User: A phenylalanine in a loop, beside a leucine-rich helix, marks this site on a Roadblock/LAMTOR2 domain-containing protein from Candidatus Marsarchaeota group 2. The binder is an antibody Fv, numbered sequentially along each chain.

Target: MLSTEGVFPSATMYLMYRKVFKYAWIFNFKLSDLLKDIRGSLKSILDQHLKAVILIDRYGTQLASVSSIDLQRETLSKVSAVLYGSAERLGETLSRGSPRYIIIEYNNMVLCIVKTMSGKYVVVGVSDGYTQDIRSKLEGLSVKL

Starting design: VH: QVQLVQSGAEVKKPGSSVKVSCKASGGNFRLHLVSWVRQAPGQGLEWMGWIVSIFDMTNYAQKFQGRVIITADESSNTAYMELNSLKSEDTAVYYCAKDGGYDPYDDDTPEIDASDIWGQGTMVTVSS VL: DIVLTQTPLSLPVSLGDQASISCRSSQSLLDSKGNNYLHWYLQKPGQSPKLLIYKASNRLSGVPDRFSGSGSGTDFTLKISRVEAEDLGVYFCSQTLNTPSITFGAGTKLELK

The predicted pose of the binder on its target:
């Protein structure tokens, strides 16, 4: 995060990447500011194809959620967390580790799920079609988390 | 509406430890700053520390650093405060409390950065 | 740690009186965004504290409008325009400024004469 121009001392950026509790308490910390910054990052990647982006923990709790379409986001979040956990168990059974991403193609809709760099969170994207750009946008967010 | 229900009263000997639980119902506290605050009989409120479980982050008051451990168990929706090496001056009511939090759907909701929901309190008595 | 000094420590009143409670902070509680991170709680006998006012002047939903908070920086006041019986108890100020700790004032006991 040093590349983000003086944001490194900010509690928001430092807390997202380091999880070093002593550095967190040295800098000003407001949970609401951190969560609003995360939501802003999700909002910035919406476009004409990527209609919703939801960041969840492994239990389906939404950290932040943005959507330009009507979705049952609570249900989607909980089911997506279970789906990702099941995919991990499949990977264990196959001796291949965690999935790199999950794509489900429905009629006129694509669900894309990636794990964040920390492994603690999951990014869920909903688009009207799948392209490499959609996956790449979600993976870009996951590096920061 | 979220409610916080704490474990029952405890009587402890000096030198022992206590672990107080705080279970959330009607919602969860993962997106909230959850604080532990104690109150000795007839005295004021003393902050001990907080946890933000969604980020696995804790912070402790200097007075309790090294003696207090605050944790959370996501599967049971329960936070814990463990206080070690108990002394008679640790006799107090122990509260858990959460802040008002943040609406993940809406930037315009006013944030409440203060503890708005409190558990009922857990009396811990330390006596020989 | 930020020290909060409340005055008075005891405030005897008659029902219907106006009451005023002061909280002074050892440091400014005003951030760069213009928010004052000073909060007011009421603890009635045998109960947990209840939040009344957050960020110096914002009444929590359900708190009667006879309660008002004011002040900025280091000096803050809680006023009760017409004290009712359910207002009796101990009032605490608290700060949550962007530092690693949370602190409370010593409390002001609002009680009948």
């Amino acid at each position: 995060m040093l590349s983000t121009e003086g944001v490194f001392p900010s509690a928001t950026m430092y807390l997202m990447y380091r999880k070093v509790f002593k550095y967190a308490w040295i800098f000003n910390f407001k949970l609401s500011d951190l969560l609003k910054d995360i939501r802003g990052s999700l909002k910035s990647i919406l476009d004409q194809h990527l209609k919703a982006v939801i960041l969840i923990d492994r239990y389906g709790t939404q950290l932040a959620s943005v959507s330009s379409i009507d979705l049952q986001r609570e249900t989607l979040s909980k089911v997506s967390a279970v789906l990702y956990g099941s995919a991990e168990r499949l990977g264990e059974t196959l001796s291949r580790g965690s999935p790199r991403y999950i794509i489900i193609e429905y009629n006129n809709m694509v669900l894309c799920i990636v794990k964040t760099m920390s492994g603690k969170y999951v990014v869920v994207g909903v688009s009207d079609g799948y392209t490499q750009d959609i996956r790449s946008k979600l993976e870009g967010l996951s590096v920061k988390l | 509406q979220v409610q916080l229900v704490q474990s029952g009263a405890e009587v402890k000997k000096p030198g022992s430890s206590v672990k107080v639980s705080c279970k959330a119902s009607g919602g969860n506290f993962r997106l909230h700053l959850v604080s532990w605050v104690r109150q000795a009989p007839g005295q004021g409120l003393e902050w001990m520390g907080w946890i933000v479980s969604i980020f696995d982050m804790t912070n402790y008051a200097q007075k309790f650093q090294g003696r207090v451990i605050i944790t959370a168990d996501e599967s049971s929706n329960t936070a814990y405060m463990e206080l070690n090496s108990l002394k008679s001056e640790d006799t107090a009511v122990y509260y858990c409390a959460k802040d008002g939090g943040y609406d993940p759907y809406d930037d315009d909701t006013p944030e409440i950065d203060a503890s708005d929901i409190w558990g009922q309190g857990t009396m811990v008595t330390v006596s020989s | 740690d930020i020290v909060l000094t409340q005055t008075p420590l005891s405030l005897p009143v008659s029902l219907g009186d106006q009451a005023s409670i002061s909280c002074r902070s050892s440091q400014s509680l005003l951030d760069s965004k213009g928010n004052n991170y000073l909060h007011w709680y009421l603890q009635k006998p045998g109960q947990s504290p209840k939040l009344l006012i957050y960020k110096a002047s914002n009444r929590l939903s359900g708190v009667p409008d006879r309660f008002s908070g004011s002040g900025s920086g280091t000096d803050f006041t809680l006023k009760i325009s017409r004290v009712e019986a359910e207002d009796l108890g101990v009032y605490f100020c608290s700060q949550t400024l962007n530092t690693p700790s949370i602190t409370f004032g010593a409390g002001t006991k609002l009680e009948l004469k």

How does the binder meet the site?

Model: The structures and outcomes here all come from computation, and none is a measurement. Heavy CDR-H2 lies against target F29 and a hydrophobic patch spanning helix residues L31, L34, L35 and I38 and strand residue L63. CDR-H3 reaches target S32, K36 and R39, while the light chain meets target K30 and D33. Each variant is compared with the template, the best design so far.

User: What happens with heavy I to T at position 112 and light N to L at position 98?

Model: The pair is predicted to be tolerated, and the template stays. Heavy 112, in CDR-H3, makes no lasting contact in either form. Light 98, in CDR-L3, only grazes target N28 and, as leucine, K30. Heavy D113 gains a hydrogen bond to target S32, while some CDR-H2 packing is lost.

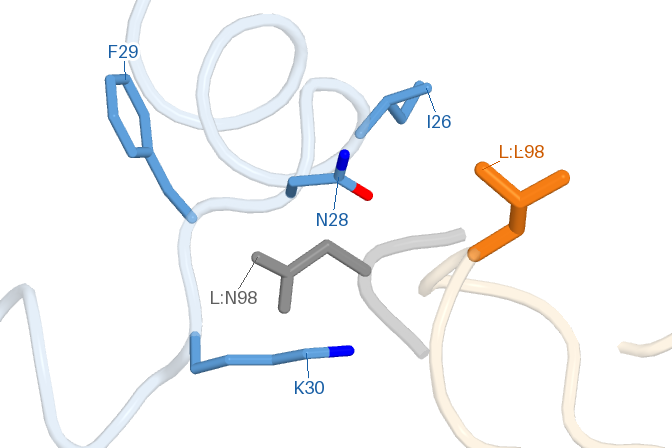
Light N to L at position 98 near target N28, F29 and K30, with the old side chain gray, the new one orange and target residues blue. Here and below, any dashes link polar atoms that lie close in one sampled model; only those that persist from model to model count as bonds in the text.

User: And heavy L to V at position 33 with heavy Y to V at position 102?

Model: This variant ranks about level and is not kept. Heavy V33, in CDR-H1, settles against target L31. In CDR-H3, heavy V102 covers target L31, S32 and L35, where tyrosine covered L35 and K36. Heavy E111 loses its salt bridge to target K36, so gains and losses may cancel.

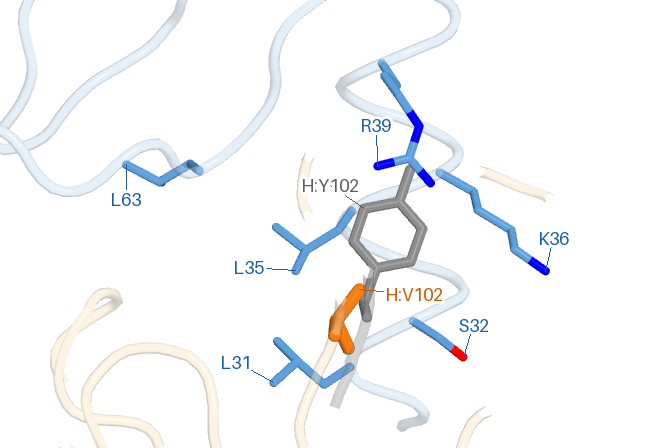
Heavy Y to V at position 102, with target L31, S32, L35 and K36.

User: How about heavy L to Y at position 31 and light N to Q at position 98?

Model: The calculation shows no preference, so the template stands. Heavy L31, in CDR-H1, rests on target L35, T61 and L63, whereas tyrosine retains only T61. New CDR-H3 hydrogen bonds may compensate. Light Q98 merely brushes target K30.

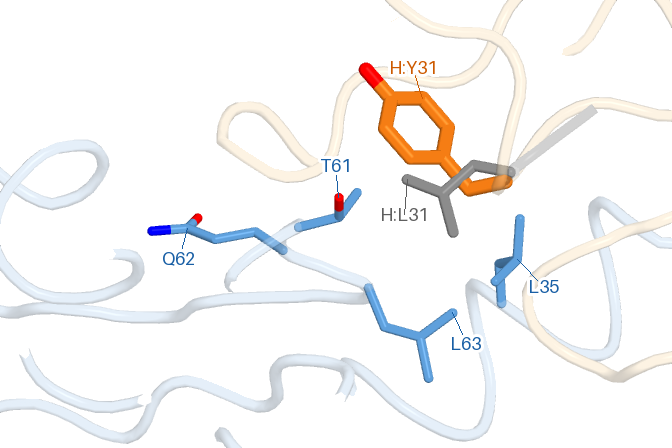
Heavy L to Y at position 31, with target L35, T61 and L63.

User: What does heavy L to R at position 31 do?

Model: It is predicted to bind more tightly and becomes the template. Arginine gives up target T61 but keeps L35 and L63, and adds a hydrogen bond to the backbone of target Q62. Its long aliphatic stem probably stands in for leucine while its polar tip reaches the main chain.

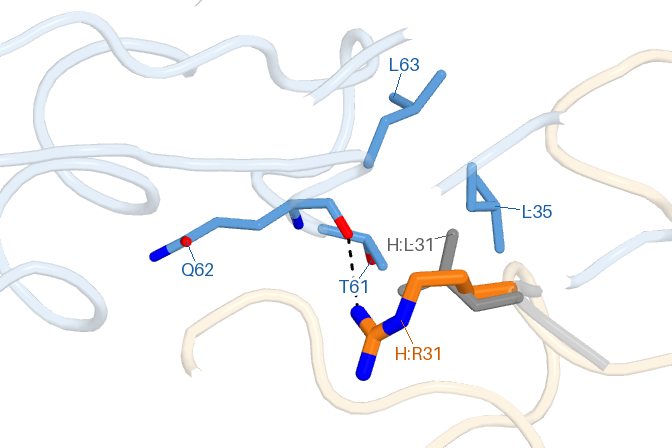
Heavy L to R at position 31, with target L35, Q62 and L63.

User: What about heavy Y to N at position 102 with light P to F at position 100?

Model: The calculation favors this pair, and both substitutions are carried forward. Heavy N102 abandons the tyrosine's packing on target S32, L35 and K36. Light F100, in CDR-L3, meets target F29, which proline did not engage. Heavy R31 also gains a hydrogen bond to the target L63 backbone, and heavy D113 one to target S32. The aromatic pairing is a plausible benefit, but neither substitution is tested alone.

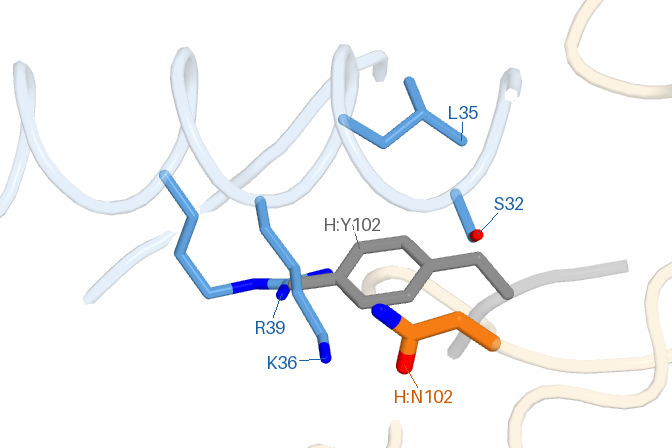
Heavy Y to N at position 102, with target S32, L35 and K36.

User: And heavy F to Y at position 55 with heavy Y to I at position 105?

Model: This variant ranks far lower and is dropped. Heavy F55, in CDR-H2, nestles among target L31, L34, L35, I38 and L63. Tyrosine loses L35 and picks up target M13, and its hydroxyl may suit these nonpolar surroundings poorly. In CDR-H3, heavy I105 keeps target Q62 but trades E74 for R73. Heavy N28 and R31 each lose a hydrogen bond, and either substitution could be responsible.

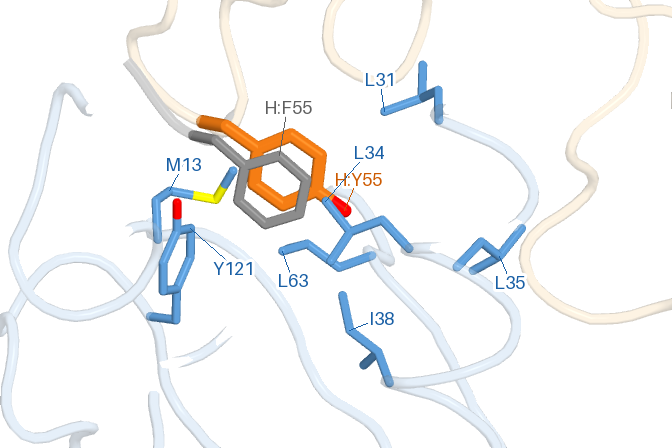
Heavy F to Y at position 55, with target M13, L31, L34, I38 and L63.

User: How do heavy F to I at position 55 and light F to S at position 100 fare?

Model: Together they are predicted to be severely damaging, and neither is kept. The variant cannot be placed reliably on the target, so its contacts are unknown. Removing the rings that cover the hydrophobic patch and target F29 may leave too little to anchor it.

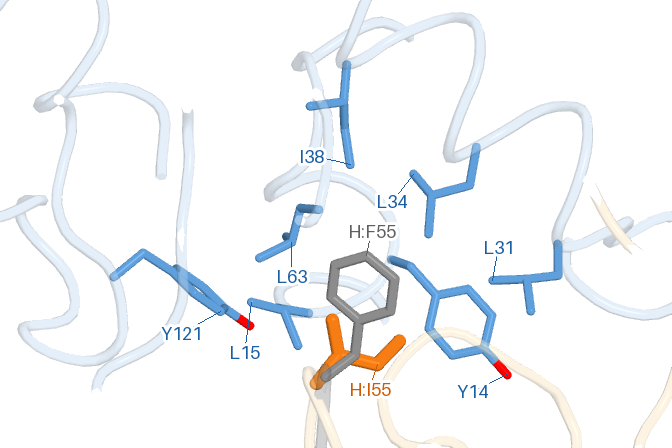
Heavy F to I at position 55, with the variant laid onto the template's pose beside target L31, L34, I38 and L63.

User: What comes of heavy M to L at position 57?

Model: Predicted binding is essentially unchanged, and methionine stays. This CDR-H2 residue lies against target F29, a contact leucine does not hold. Heavy N102 and P104 gain packing on target L35 and A64, perhaps offsetting the loss.

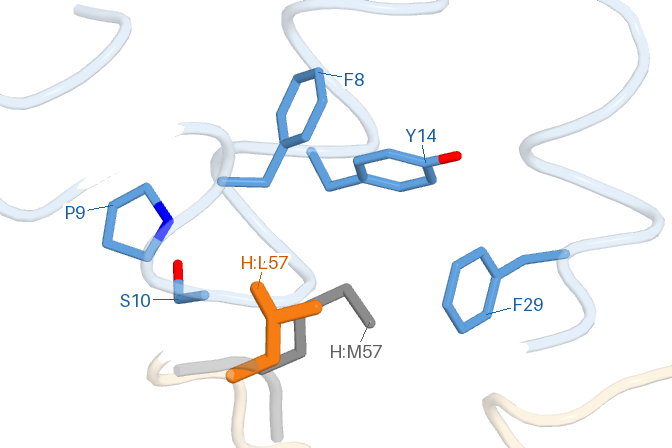
Heavy M to L at position 57, with target Y14 and F29.

User: And heavy I to P at position 54?

Model: The calculation strongly disfavors it, so isoleucine remains. Heavy I54, in CDR-H2, fits against target D57, T61 and L63 and makes a backbone hydrogen bond to target Y121. With proline, no dependable binding arrangement emerges. Proline restricts the backbone and lacks an amide hydrogen, so it may distort the loop that also carries heavy F55.

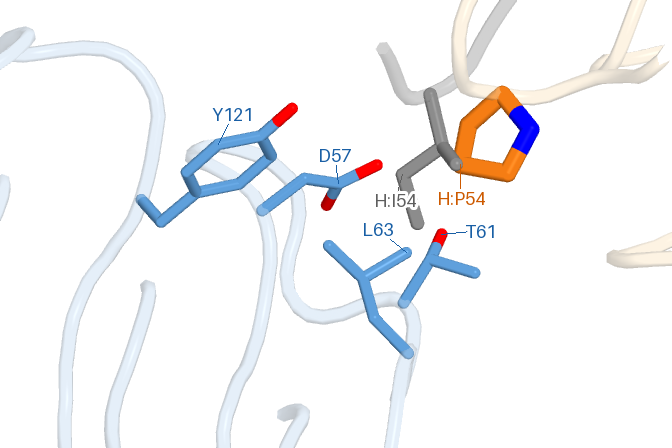
Heavy I to P at position 54, with target D57, T61, L63 and Y121.

User: What about light Y to M at position 37?

Model: It is predicted to be tolerated, but is not adopted. The CDR-L1 tyrosine leans on target K30, which methionine hardly reaches. Light L97 loses its backbone hydrogen bond to that lysine while light D31 gains a salt bridge, suggesting that target K30 can be held in different ways.

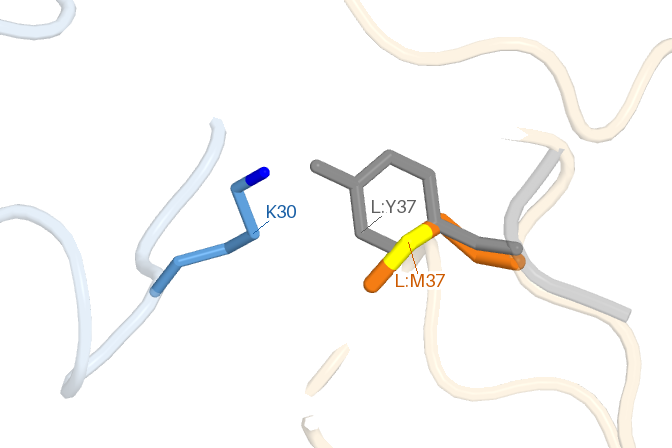
Light Y to M at position 37, with target K30.

User: How about heavy R to L at position 30 and heavy V to I at position 52?

Model: This variant is predicted to bind more weakly and is set aside. Heavy R30, in CDR-H1, forms a salt bridge with target D57 and lies along Y59; leucine does neither. Heavy E74 also ends up near the like-charged target D57. In CDR-H2, heavy I52 keeps target L31 and adds F29. The lost charge pairing is the likelier cause, though it is not isolated.

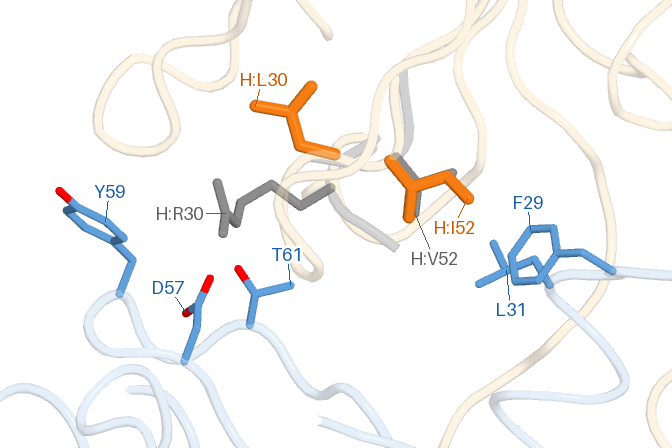
Heavy R to L at position 30 and V to I at position 52, with target F29, L31, D57 and Y59.

User: And heavy L to G at position 33 with heavy P to R at position 104?

Model: The pair ranks much lower, leaving the template unchanged. Heavy 33 only skims target L31 either way. Heavy P104, in CDR-H3, sits against target Q62, while arginine finds no stable partner, and heavy E111 loses its salt bridge to target K36. Adding glycine and removing proline could both loosen the loops, but the contacts alone do not explain so large a drop.

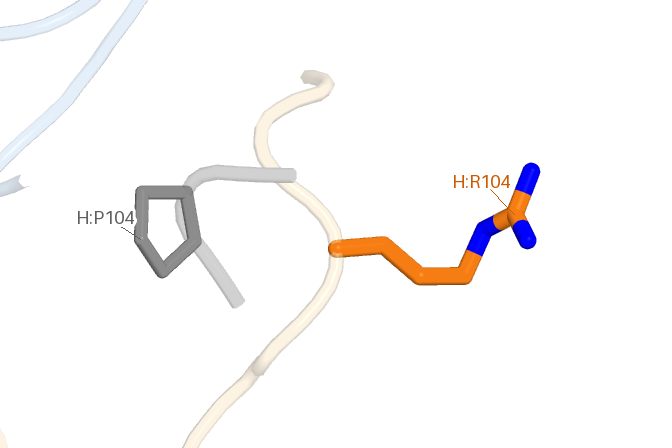
Heavy P to R at position 104, with the old binder laid onto the new pose and no target residue close enough to draw.

User: What happens with heavy I to L at position 54 and heavy F to L at position 55?

Model: They are predicted to be damaging and are not retained. Heavy L54 reproduces the isoleucine's contacts, including the backbone hydrogen bond. Heavy L55, however, keeps only target L34, which suggests that leucine is too small to span the patch.

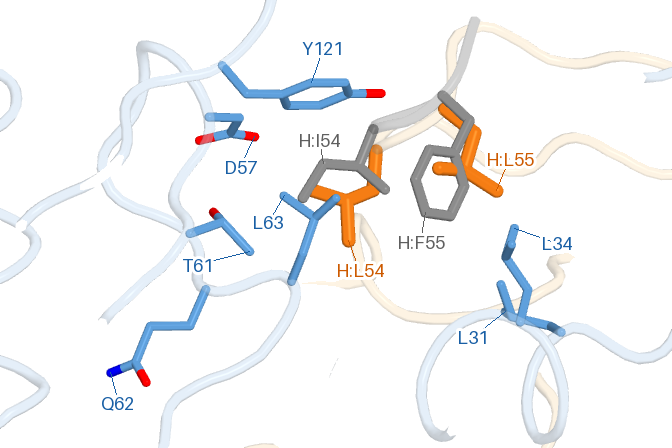
Heavy I to L at position 54 and F to L at position 55, with target L31, L34, T61 and L63.

User: And heavy F to W at position 55?

Model: It ranks lower, so phenylalanine stays. Tryptophan keeps target L34, I38 and L63 and reaches Y121 and L145, but loses L31 and L35. Heavy R31 also loses its hydrogen bonds to the target Q62 and L63 backbone. The larger ring seems to sit differently and disturb neighboring contacts.

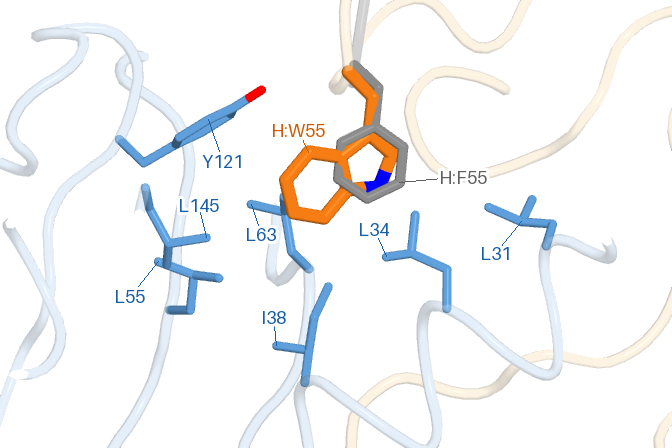
Heavy F to W at position 55, with target L34, I38, L63, Y121 and L145.

User: What about heavy I to T at position 112 with light L to F at position 97?

Model: This combination is predicted to be advantageous and becomes the template. Heavy 112 still has no persistent contact. Light F97, in CDR-L3, keeps the backbone hydrogen bond to target K30 and adds one to N28, while light T99 gains packing on target F29. Since the new bond uses the backbone, the ring may help by shaping the loop, although a contribution from threonine cannot be excluded.

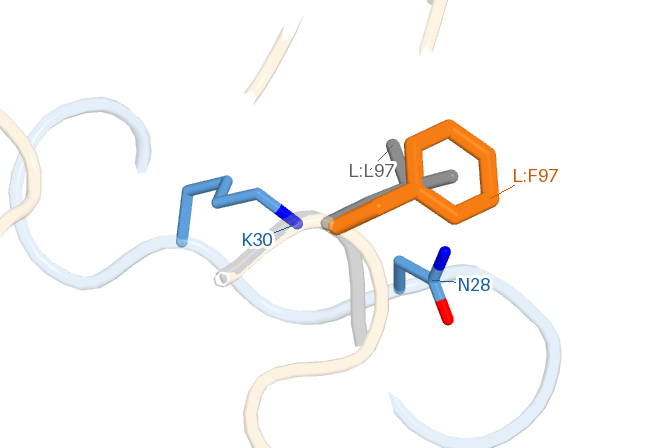
Light L to F at position 97, with target N28 and K30.

User: And heavy M to L at position 57 with heavy E to A at position 111?

Model: The variant ranks about the same and is not kept. Leucine again lets go of target F29, and alanine in CDR-H3 loses most of the glutamate's contact with target S32. Light T99 gains a hydrogen bond to target K30. Neither original side chain appears essential.

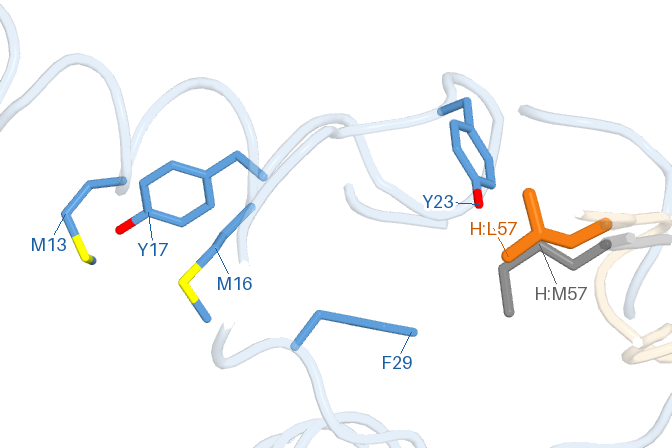
Heavy M to L at position 57, with target M13, M16 and F29.

User: Which design comes out best overall?

Model: The one carrying heavy R31, N102 and T112 with light F97 and F100. It ranks far higher than the start, and its interface is predicted with confidence.

Final design: VH: QVQLVQSGAEVKKPGSSVKVSCKASGGNFRRHLVSWVRQAPGQGLEWMGWIVSIFDMTNYAQKFQGRVIITADESSNTAYMELNSLKSEDTAVYYCAKDGGNDPYDDDTPETDASDIWGQGTMVTVSS VL: DIVLTQTPLSLPVSLGDQASISCRSSQSLLDSKGNNYLHWYLQKPGQSPKLLIYKASNRLSGVPDRFSGSGSGTDFTLKISRVEAEDLGVYFCSQTFNTFSITFGAGTKLELK

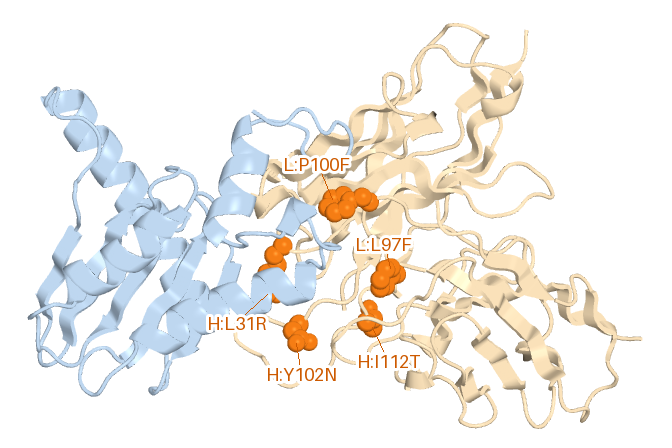
The whole final complex, with the target pale blue, the binder pale orange and side chains that differ from the start as orange spheres.

User: What does this target want from a binder?

Model: The predictions favor phenylalanine at heavy 55, filling the patch of target L31, L34, L35, I38 and L63, beside an aliphatic residue at heavy 54 whose backbone bonds to target Y121. They favor arginine at heavy 31 to combine packing with hydrogen bonding to the target's main chain, and probably arginine at heavy 30 to pair with target D57. At the target's N28 to K30 loop, the favored designs carry phenylalanines at light 97 and 100, each introduced alongside another substitution. Heavy 57 and 111 and light 37 and 98 appear more forgiving.

The predictions argue against proline at heavy 54 and tryptophan at heavy 55. On evidence from paired substitutions, they also discourage smaller or hydroxyl-bearing side chains at heavy 55, removing the charge at heavy 30, and combining glycine at heavy 33 with arginine at heavy 104.